The target is bL21, a protein of the large subunit of the bacterial ribosome.

Target sequence: MYAIIKTGGKQIKVEEGQTVYIEKLAAEAGETVTFEDVLFVGGDNVKVGNPTVEGATVTAKVEKQGRAKKITVFRYKPKKNVHKKQGHRQPYTKVTIEKINA

Starting nanobody: QVQLVESGGGLVQAGDSLTLSCAASGRTDSIILSGWFRQHPGKEREFVASIEVDKYKPYYADSVKGRFTISRDDVKNMVYLQMNSLKPEDTAVYYCAAFDFSESYSSYEFSAYWGQGTQVTVSS

The predicted pose of the binder on its target:
Amino acid sequence: MYAIIKTGGKQIKVEEGQTVYIEKLAAEAGETVTFEDVLFVGGDNVKVGNPTVEGATVTAKVEKQGRAKKITVFRYKPKKNVHKKQGHRQPYTKVTIEKINA
Amino acid sequence: QVQLVESGGGLVQAGDSLTLSCAASGRTDSIILSGWFRQHPGKEREFVASIEVDKYKPYYADSVKGRFTISRDDVKNMVYLQMNSLKPEDTAVYYCAAFDFSESYSSYEFSAYWGQGTQVTVSS
Repeated sequence: MYAIIKTGGKQIKVEEGQTVYIEKLAAEAGETVTFEDVLFVGGDNVKVGNPTVEGATVTAKVEKQGRAKKITVFRYKPKKNVHKKQGHRQPYTKVTIEKINA
Repeated sequence: QVQLVESGGGLVQAGDSLTLSCAASGRTDSIILSGWFRQHPGKEREFVASIEVDKYKPYYADSVKGRFTISRDDVKNMVYLQMNSLKPEDTAVYYCAAFDFSESYSSYEFSAYWGQGTQVTVSS
């Protein structure tokens, strides 16, 4: 069984026991968070949201708050003839999916 | 965009068999799941059967297990529902569905696509 949830304006596919990195939440490590924006549940009994699956939730444990490593990105775009250099450290929350309640 | 067209519905008698077909066209390479849903008069759509695209693993609602078989033809982009031992309770509009979860820009995007529906009527 898996779910597609929406958090921080992004959609992610999650399974129970999976560790994922998501858009930063205002939560402390060790807290349990509940995602209510469940768009789809797949597996034994498919449930399709309109736009969300009514009554479905996903619970997760916050493992840590962090920021991705800084990277420099060279972007070559032949049609635009643009050289682009980016330094970026995306804030994130690392969570472990505990239960999909569908 | 994905377009779905059902065919094969009709009027049959209890105990008969019927095969529904669903043709998919358009951008089909990111579909993760195909399926069939049905809607009885005055009710919400209910799940009937699904098949995972990459694993070909089928799933069935309890009410149709052992009687219905879902299958997929990847070359033709077709999904089939073989319905055996039909009962009057199977009377409904049957909808083909396809579910897409693919990367768009910087994030993934879920989309559900539905066919127009095909009527199945099972007389006693």

The site combines strand residues, including the target's Tyr2, Ile4, Gln11 through Lys13 and Phe40, with a loop carrying Gly43, Asp44, Val46 and Val48. Numbering is sequential along each chain and follows no antibody scheme. Every mutation is in the binder, and the starting nanobody is the current lead until a design improves on it. All structures and binding effects here are computed predictions, not experimental findings.

## Design 1

How does binding shift with Pro58 to Thr, Phe101 to Leu, Ser107 to Gly and Ala112 to Pro? It is predicted to shift sharply downward. In the current lead, Phe101 in CDR3 lies against the target's Ile4, Gln11, Ile12 and Lys13, Ser107 meets target Lys10, and Ala112 grazes target Val48. Pro58 has no lasting contact. The variant cannot be placed reliably, and no single mutation can be blamed.

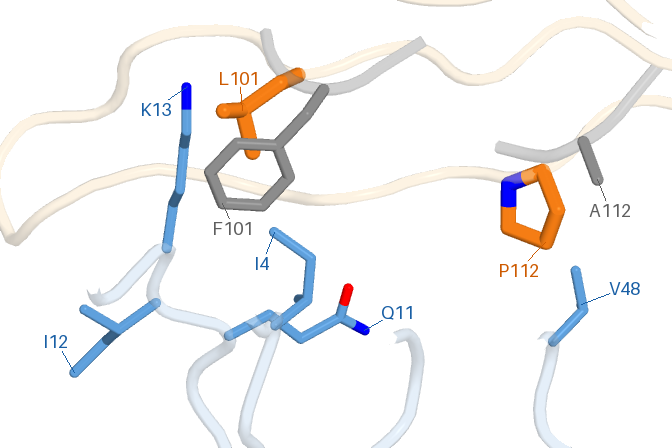
Phe101 to Leu and Ala112 to Pro, with old side chains gray, new ones orange, and target Ile4, Gln11, Ile12, Lys13 and Val48 blue. Each close-up shows one of several predicted models, with close polar atoms joined by dashes; the description keeps to bonds found in a majority of the models.

## Design 2

How does Leu33 to Ile compare with the current lead? It is expected to underperform. Leu33 in CDR1 rests on the target's Phe40 and Val46, while the isoleucine version finds no dependable pose. The two side chains are equally large and greasy, so branching next to the backbone may be the difficulty.

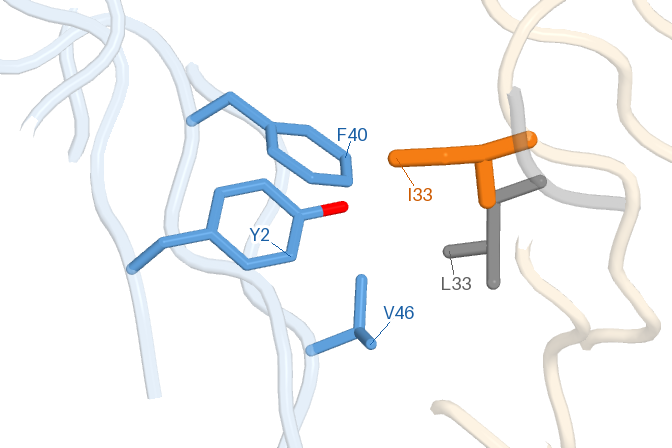
Leu33 to Ile, beside target Tyr2, Phe40 and Val46.

## Design 3

Would Ile32 to Asn with Phe101 to Ser bind more weakly or more strongly? Much more weakly, by prediction, with no clear placement. Ile32 only brushes target Tyr2, whereas Phe101 covers a broad patch of strand. Trading that ring for a small polar group is the likelier cause, though the pair leaves this unproven.

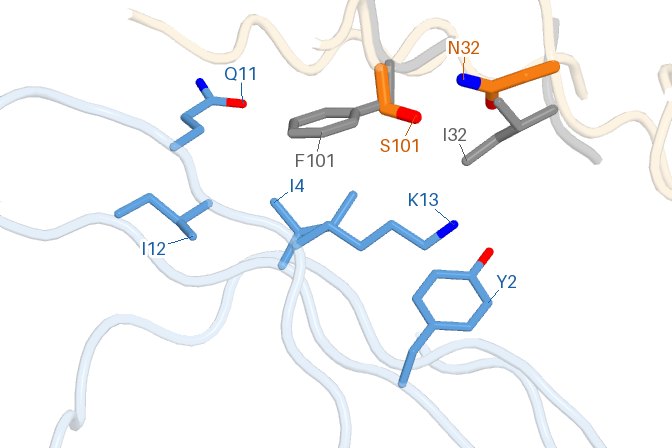
Phe101 to Ser and Ile32 to Asn, with target Tyr2, Ile4 and Gln11 through Lys13.

## Design 4

What do Phe99 to Tyr and Ser107 to Met do to affinity? They lower predicted affinity greatly. Phe99 sits against the target's Phe40 and Val48, where an added hydroxyl could be costly to bury. Methionine also adds bulk near target Lys10. With the new pose uncertain, either could be responsible.

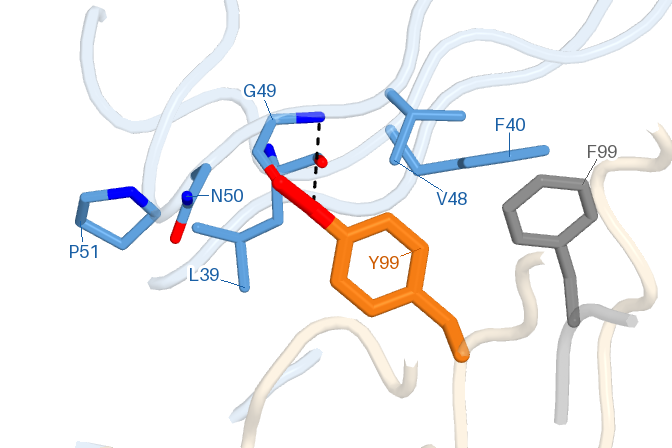
Phe99 to Tyr, near target Leu39, Phe40 and Val48.

## Design 5

Consider Phe101 to Met. Does it raise, lower or preserve binding? It lowers modelled binding, and the pose becomes unclear. Methionine is hydrophobic but flexible, which suggests that the target's Ile4 and Gln11 through Lys13 prefer a flat, rigid ring.

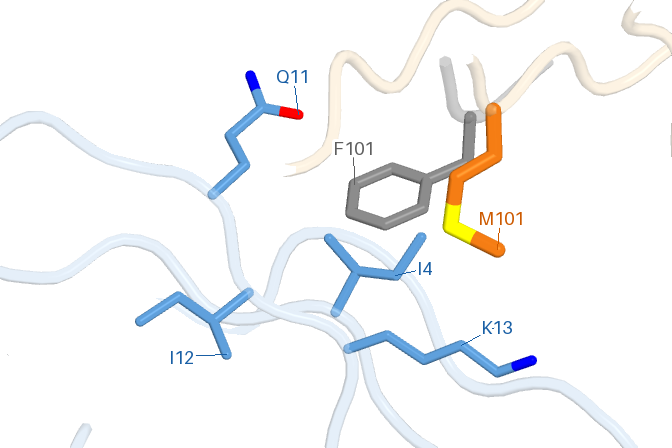
Phe101 to Met, with target Ile4, Gln11, Ile12 and Lys13.

## Design 6

Which way, if any, does binding shift with Phe110 to Glu? Far downward, in the prediction. Phe110 in CDR3 covers the target's Ile4 and Phe40, and its backbone hydrogen-bonds to target Gln11. The variant has no trustworthy pose, plausibly because a charge replaces a ring on a nonpolar patch.

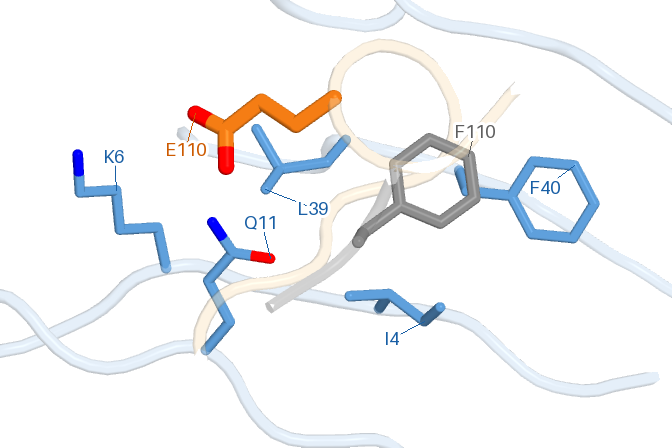
Phe110 to Glu, overlaid on the current lead's pose near target Ile4, Gln11 and Phe40.

## Design 7

How does a design with Tyr59 to Arg, Phe101 to Glu, Ser106 to Trp and Phe110 to Tyr fare? It is predicted to fall far behind the current lead. Tyr59 in CDR2 ordinarily lies on the target's Gly43 and Asp44, and Ser106 skims target Lys10. Both rings over target Ile4 change as well, and without a reliable pose the effects cannot be separated.

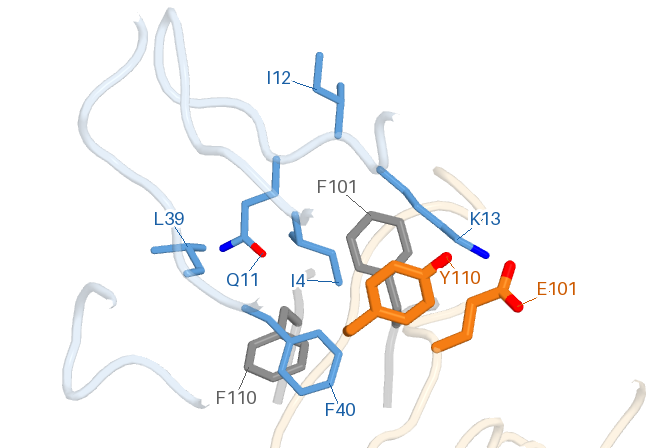
Phe101 to Glu and Phe110 to Tyr, overlaid on the current lead's pose near target Ile4, Gln11 and Phe40.

## Design 8

Would Phe101 to Val make binding weaker or stronger? Much weaker, as modelled, with no settled pose. Valine is probably too short to span the target's Ile4 and Gln11 through Lys13. The longer methionine costs less, so reach seems to matter alongside shape.

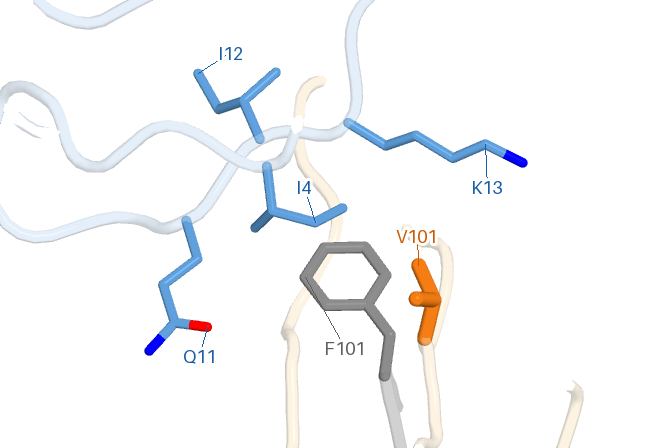
Phe101 to Val, with target Ile4, Gln11, Ile12 and Lys13.

## Design 9

What does Glu109 to Ser do to affinity? It lowers computed affinity steeply, and the binder's placement becomes uncertain. Glu109 makes only glancing contact with target Gln11, so the contacts do not explain this loss.

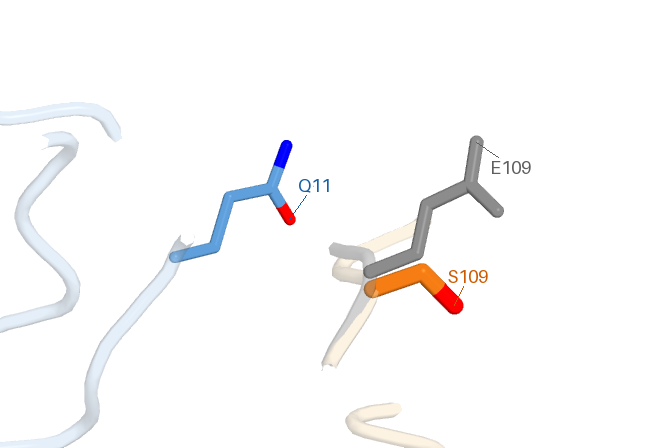
Glu109 to Ser, beside target Gln11.

## Design 10

Take Leu33 to Phe, Phe99 to Met, Ser107 to Asp and Phe110 to Leu. Do they raise, lower or preserve binding? They are predicted to lower it greatly, and no clear pose emerges. Leu33, Phe99 and Phe110 all touch target Phe40. Their replacements stay hydrophobic but may fit poorly, and the aspartate's share is unknown.

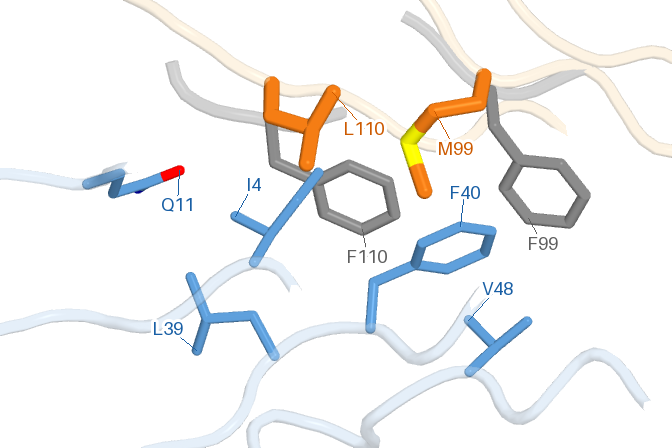
Phe110 to Leu and Phe99 to Met, overlaid on the current lead's pose near target Ile4, Phe40 and Val48.

## Design 11

How does binding shift with Ile32 to Glu, Ser106 to Tyr, Glu109 to Leu and Phe110 to Ser? The modelled shift is sharply downward, with the pose unresolved. Of the original residues, only Phe110 makes substantial contact. Uncovering the target's Ile4 and Phe40 is a plausible cause, but design 9 warns that lightly touching positions can matter too.

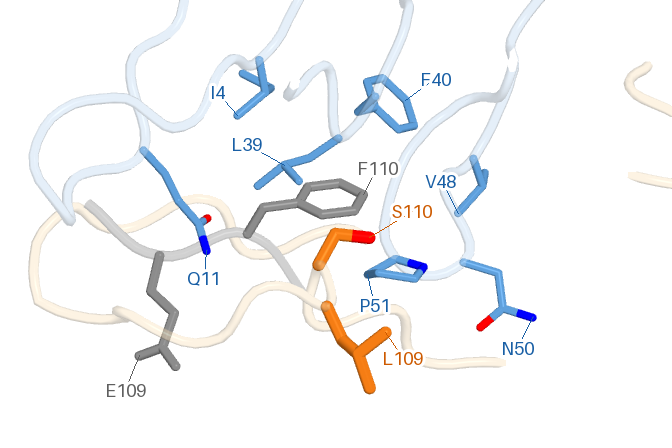
Phe110 to Ser and Glu109 to Leu, with target Ile4, Gln11 and Phe40.

## Design 12

How does Tyr59 to Trp with Glu109 to Tyr compare with the current lead? It is expected to outperform it. Trp59 lies on the target's Gly43 and Asp44 just as tyrosine does, and Tyr109, like glutamate, only grazes target Gln11. A wider ring might cover the loop better, but the unchanged contacts do not reveal which mutation helps. Both carry forward in the current lead.

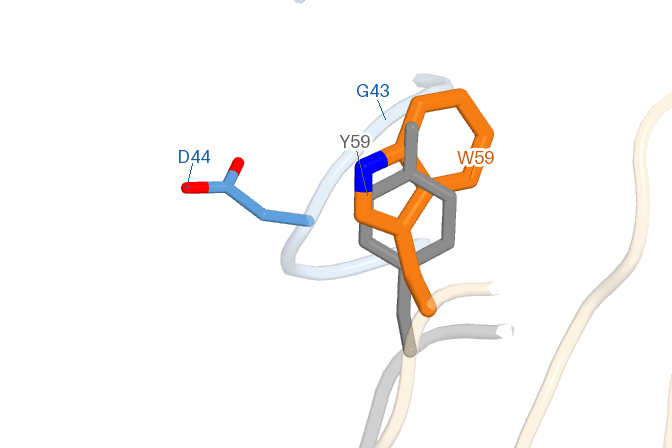
Tyr59 to Trp, beside target Gly43 and Asp44.

## Design 13

Would the Leu33 to Gln variant bind more weakly or more strongly? Much more strongly, by prediction. Glutamine gives up leucine's contacts with the target's Phe40 and Val46. Instead it rests on target Gly42 and hydrogen-bonds to target Tyr2 and the backbone of target Gly43, which the binder's Glu52 now also touches.

Glycines leave their backbone accessible, and an amide can form bonds there that leucine's side chain cannot, which likely explains the gain. This design becomes the current lead.

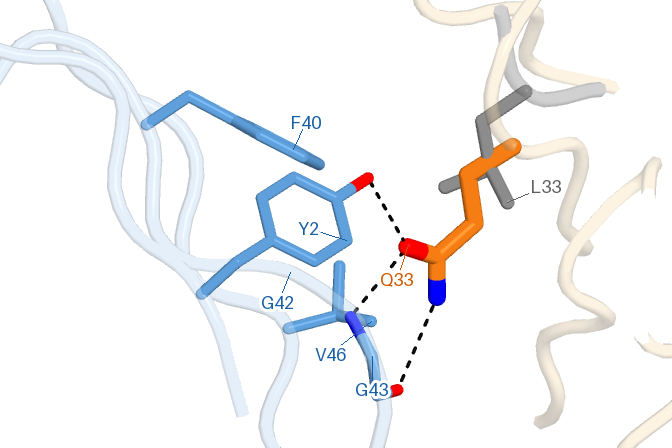
Leu33 to Gln, with target Tyr2, Phe40, Gly42, Gly43 and Val46.

## Design 14

What does Gln33 to Tyr do to affinity? It lowers predicted affinity greatly and leaves no dependable pose. Tyrosine can hydrogen-bond too, but its long, rigid ring probably cannot position the hydroxyl to replace glutamine's bonds to the target's Tyr2 and Gly43.

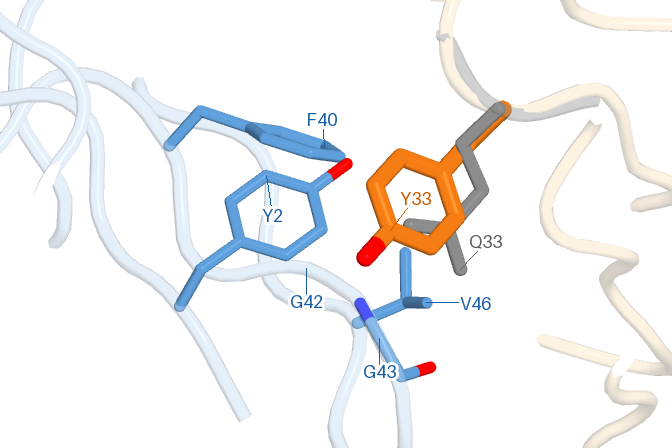
Gln33 to Tyr, overlaid on the current lead's pose near target Tyr2, Gly42 and Gly43.

## Design 15

Consider Phe99 to Leu with Tyr105 to Ala. Is binding raised, lowered or preserved? It is lowered sharply in the model, and the placement is unclear. Leucine may cover the target's Phe40 and Val48 less fully than the ring does. Tyr105 has no lasting target contact, but it could support the shape of CDR3, so either mutation may contribute.

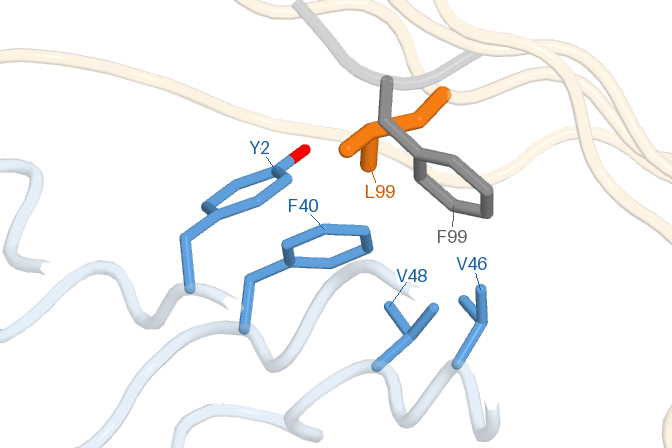
Phe99 to Leu, with target Tyr2, Phe40, Val46 and Val48.

## Design 16

How does binding shift with Trp59 to Tyr and Ser106 to Asp? It is predicted to shift downward. In the current lead Trp59 touches only target Asp44, while Tyr59 also reaches target Gly43. Position 106 has no steady contact either way.

The pose moves, however. The binder's Ile32 trades target Tyr2 for Phe40, and its Phe47 trades target Val46 for Asp44. Its Ser50 gains a hydrogen bond to the backbone of target Gly43 as its Glu52 loses contact there. This rearrangement may cost more than it brings, and neither mutation is kept.

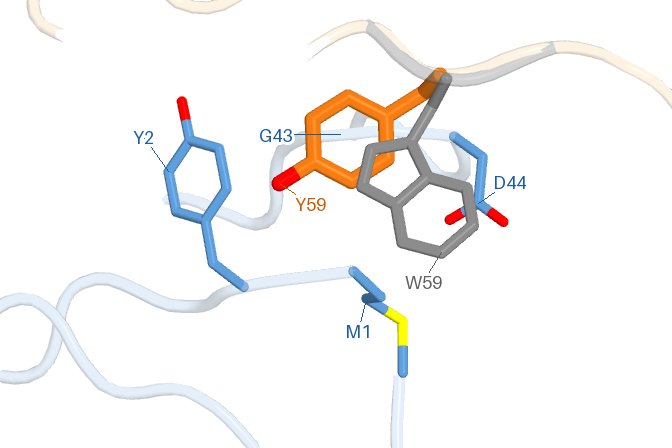
Trp59 to Tyr near target Gly43 and Asp44, with the earlier binder overlaid on the variant's pose.

## Design 17

How does a design with Gln33 to Glu, Tyr56 to Asp, Trp59 to Tyr and Tyr109 to Val compare with the current lead? It is expected to outperform it. Glu33, shaped much like glutamine, keeps the hydrogen bonds to the target's Tyr2 and Gly43 backbone and still rests on target Gly42. Tyr59 covers target Gly43 as well as Asp44. Position 56 still lacks steady contact, and position 109 still only brushes target Gln11.

Elsewhere, the binder's Glu52 gains contact with target Tyr2, and its Trp114 with target Val48. No one mutation can take the credit, and all four carry forward.

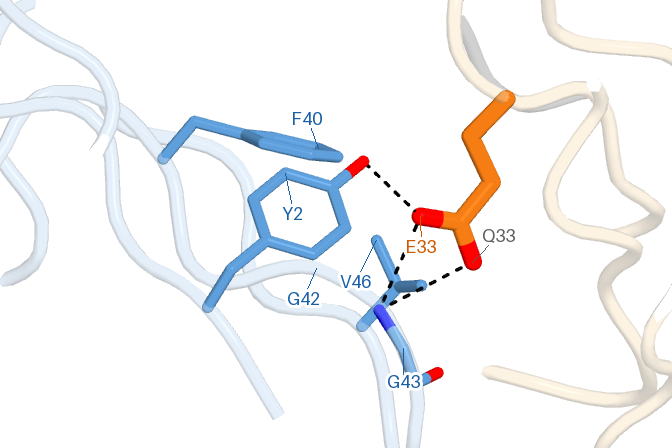
Gln33 to Glu, with target Tyr2, Phe40, Gly42, Gly43 and Val46.

## What the target wants

Design 17 is the best overall and is predicted to bind far better than the start. Its net mutations are Leu33 to Glu, Tyr56 to Asp and Glu109 to Val.

Final sequence: QVQLVESGGGLVQAGDSLTLSCAASGRTDSIIESGWFRQHPGKEREFVASIEVDKDKPYYADSVKGRFTISRDDVKNMVYLQMNSLKPEDTAVYYCAAFDFSESYSSYVFSAYWGQGTQVTVSS

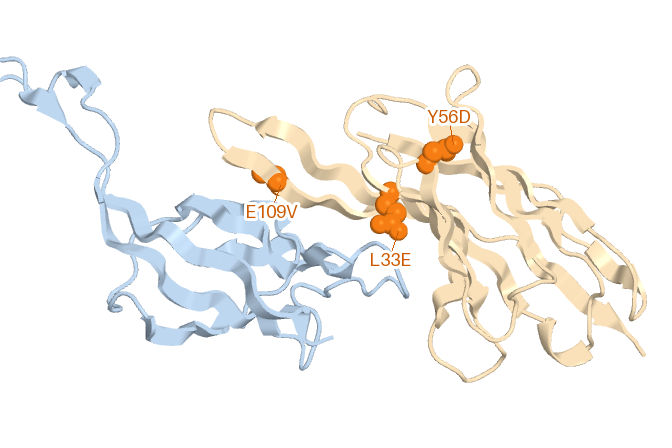
The final complex, with the target pale blue, the binder pale orange and side chains that differ from the start as orange spheres.

The predictions favor three phenylalanines in CDR3: Phe99 on the target's Phe40, Val46 and Val48, Phe101 across its Ile4 and Gln11 through Lys13, and Phe110 on its Ile4 and Phe40. Single mutations support Phe101 and Phe110, while the case for Phe99 rests on combinations. The binder's framework residues Phe37, Phe47 and Trp114, never varied, add aromatic cover over the target's Val46 and Val48.

At binder position 33, they favor glutamine or glutamate, which can hydrogen-bond to the target's Tyr2 and Gly43 backbone. Either tyrosine or tryptophan at position 59 can lie on the neighboring target loop.

They argue against smaller or flexible replacements for Phe101, a negative charge at 110, and isoleucine or tyrosine at 33. Serine at 109 is also best avoided, even though that position scarcely meets the target.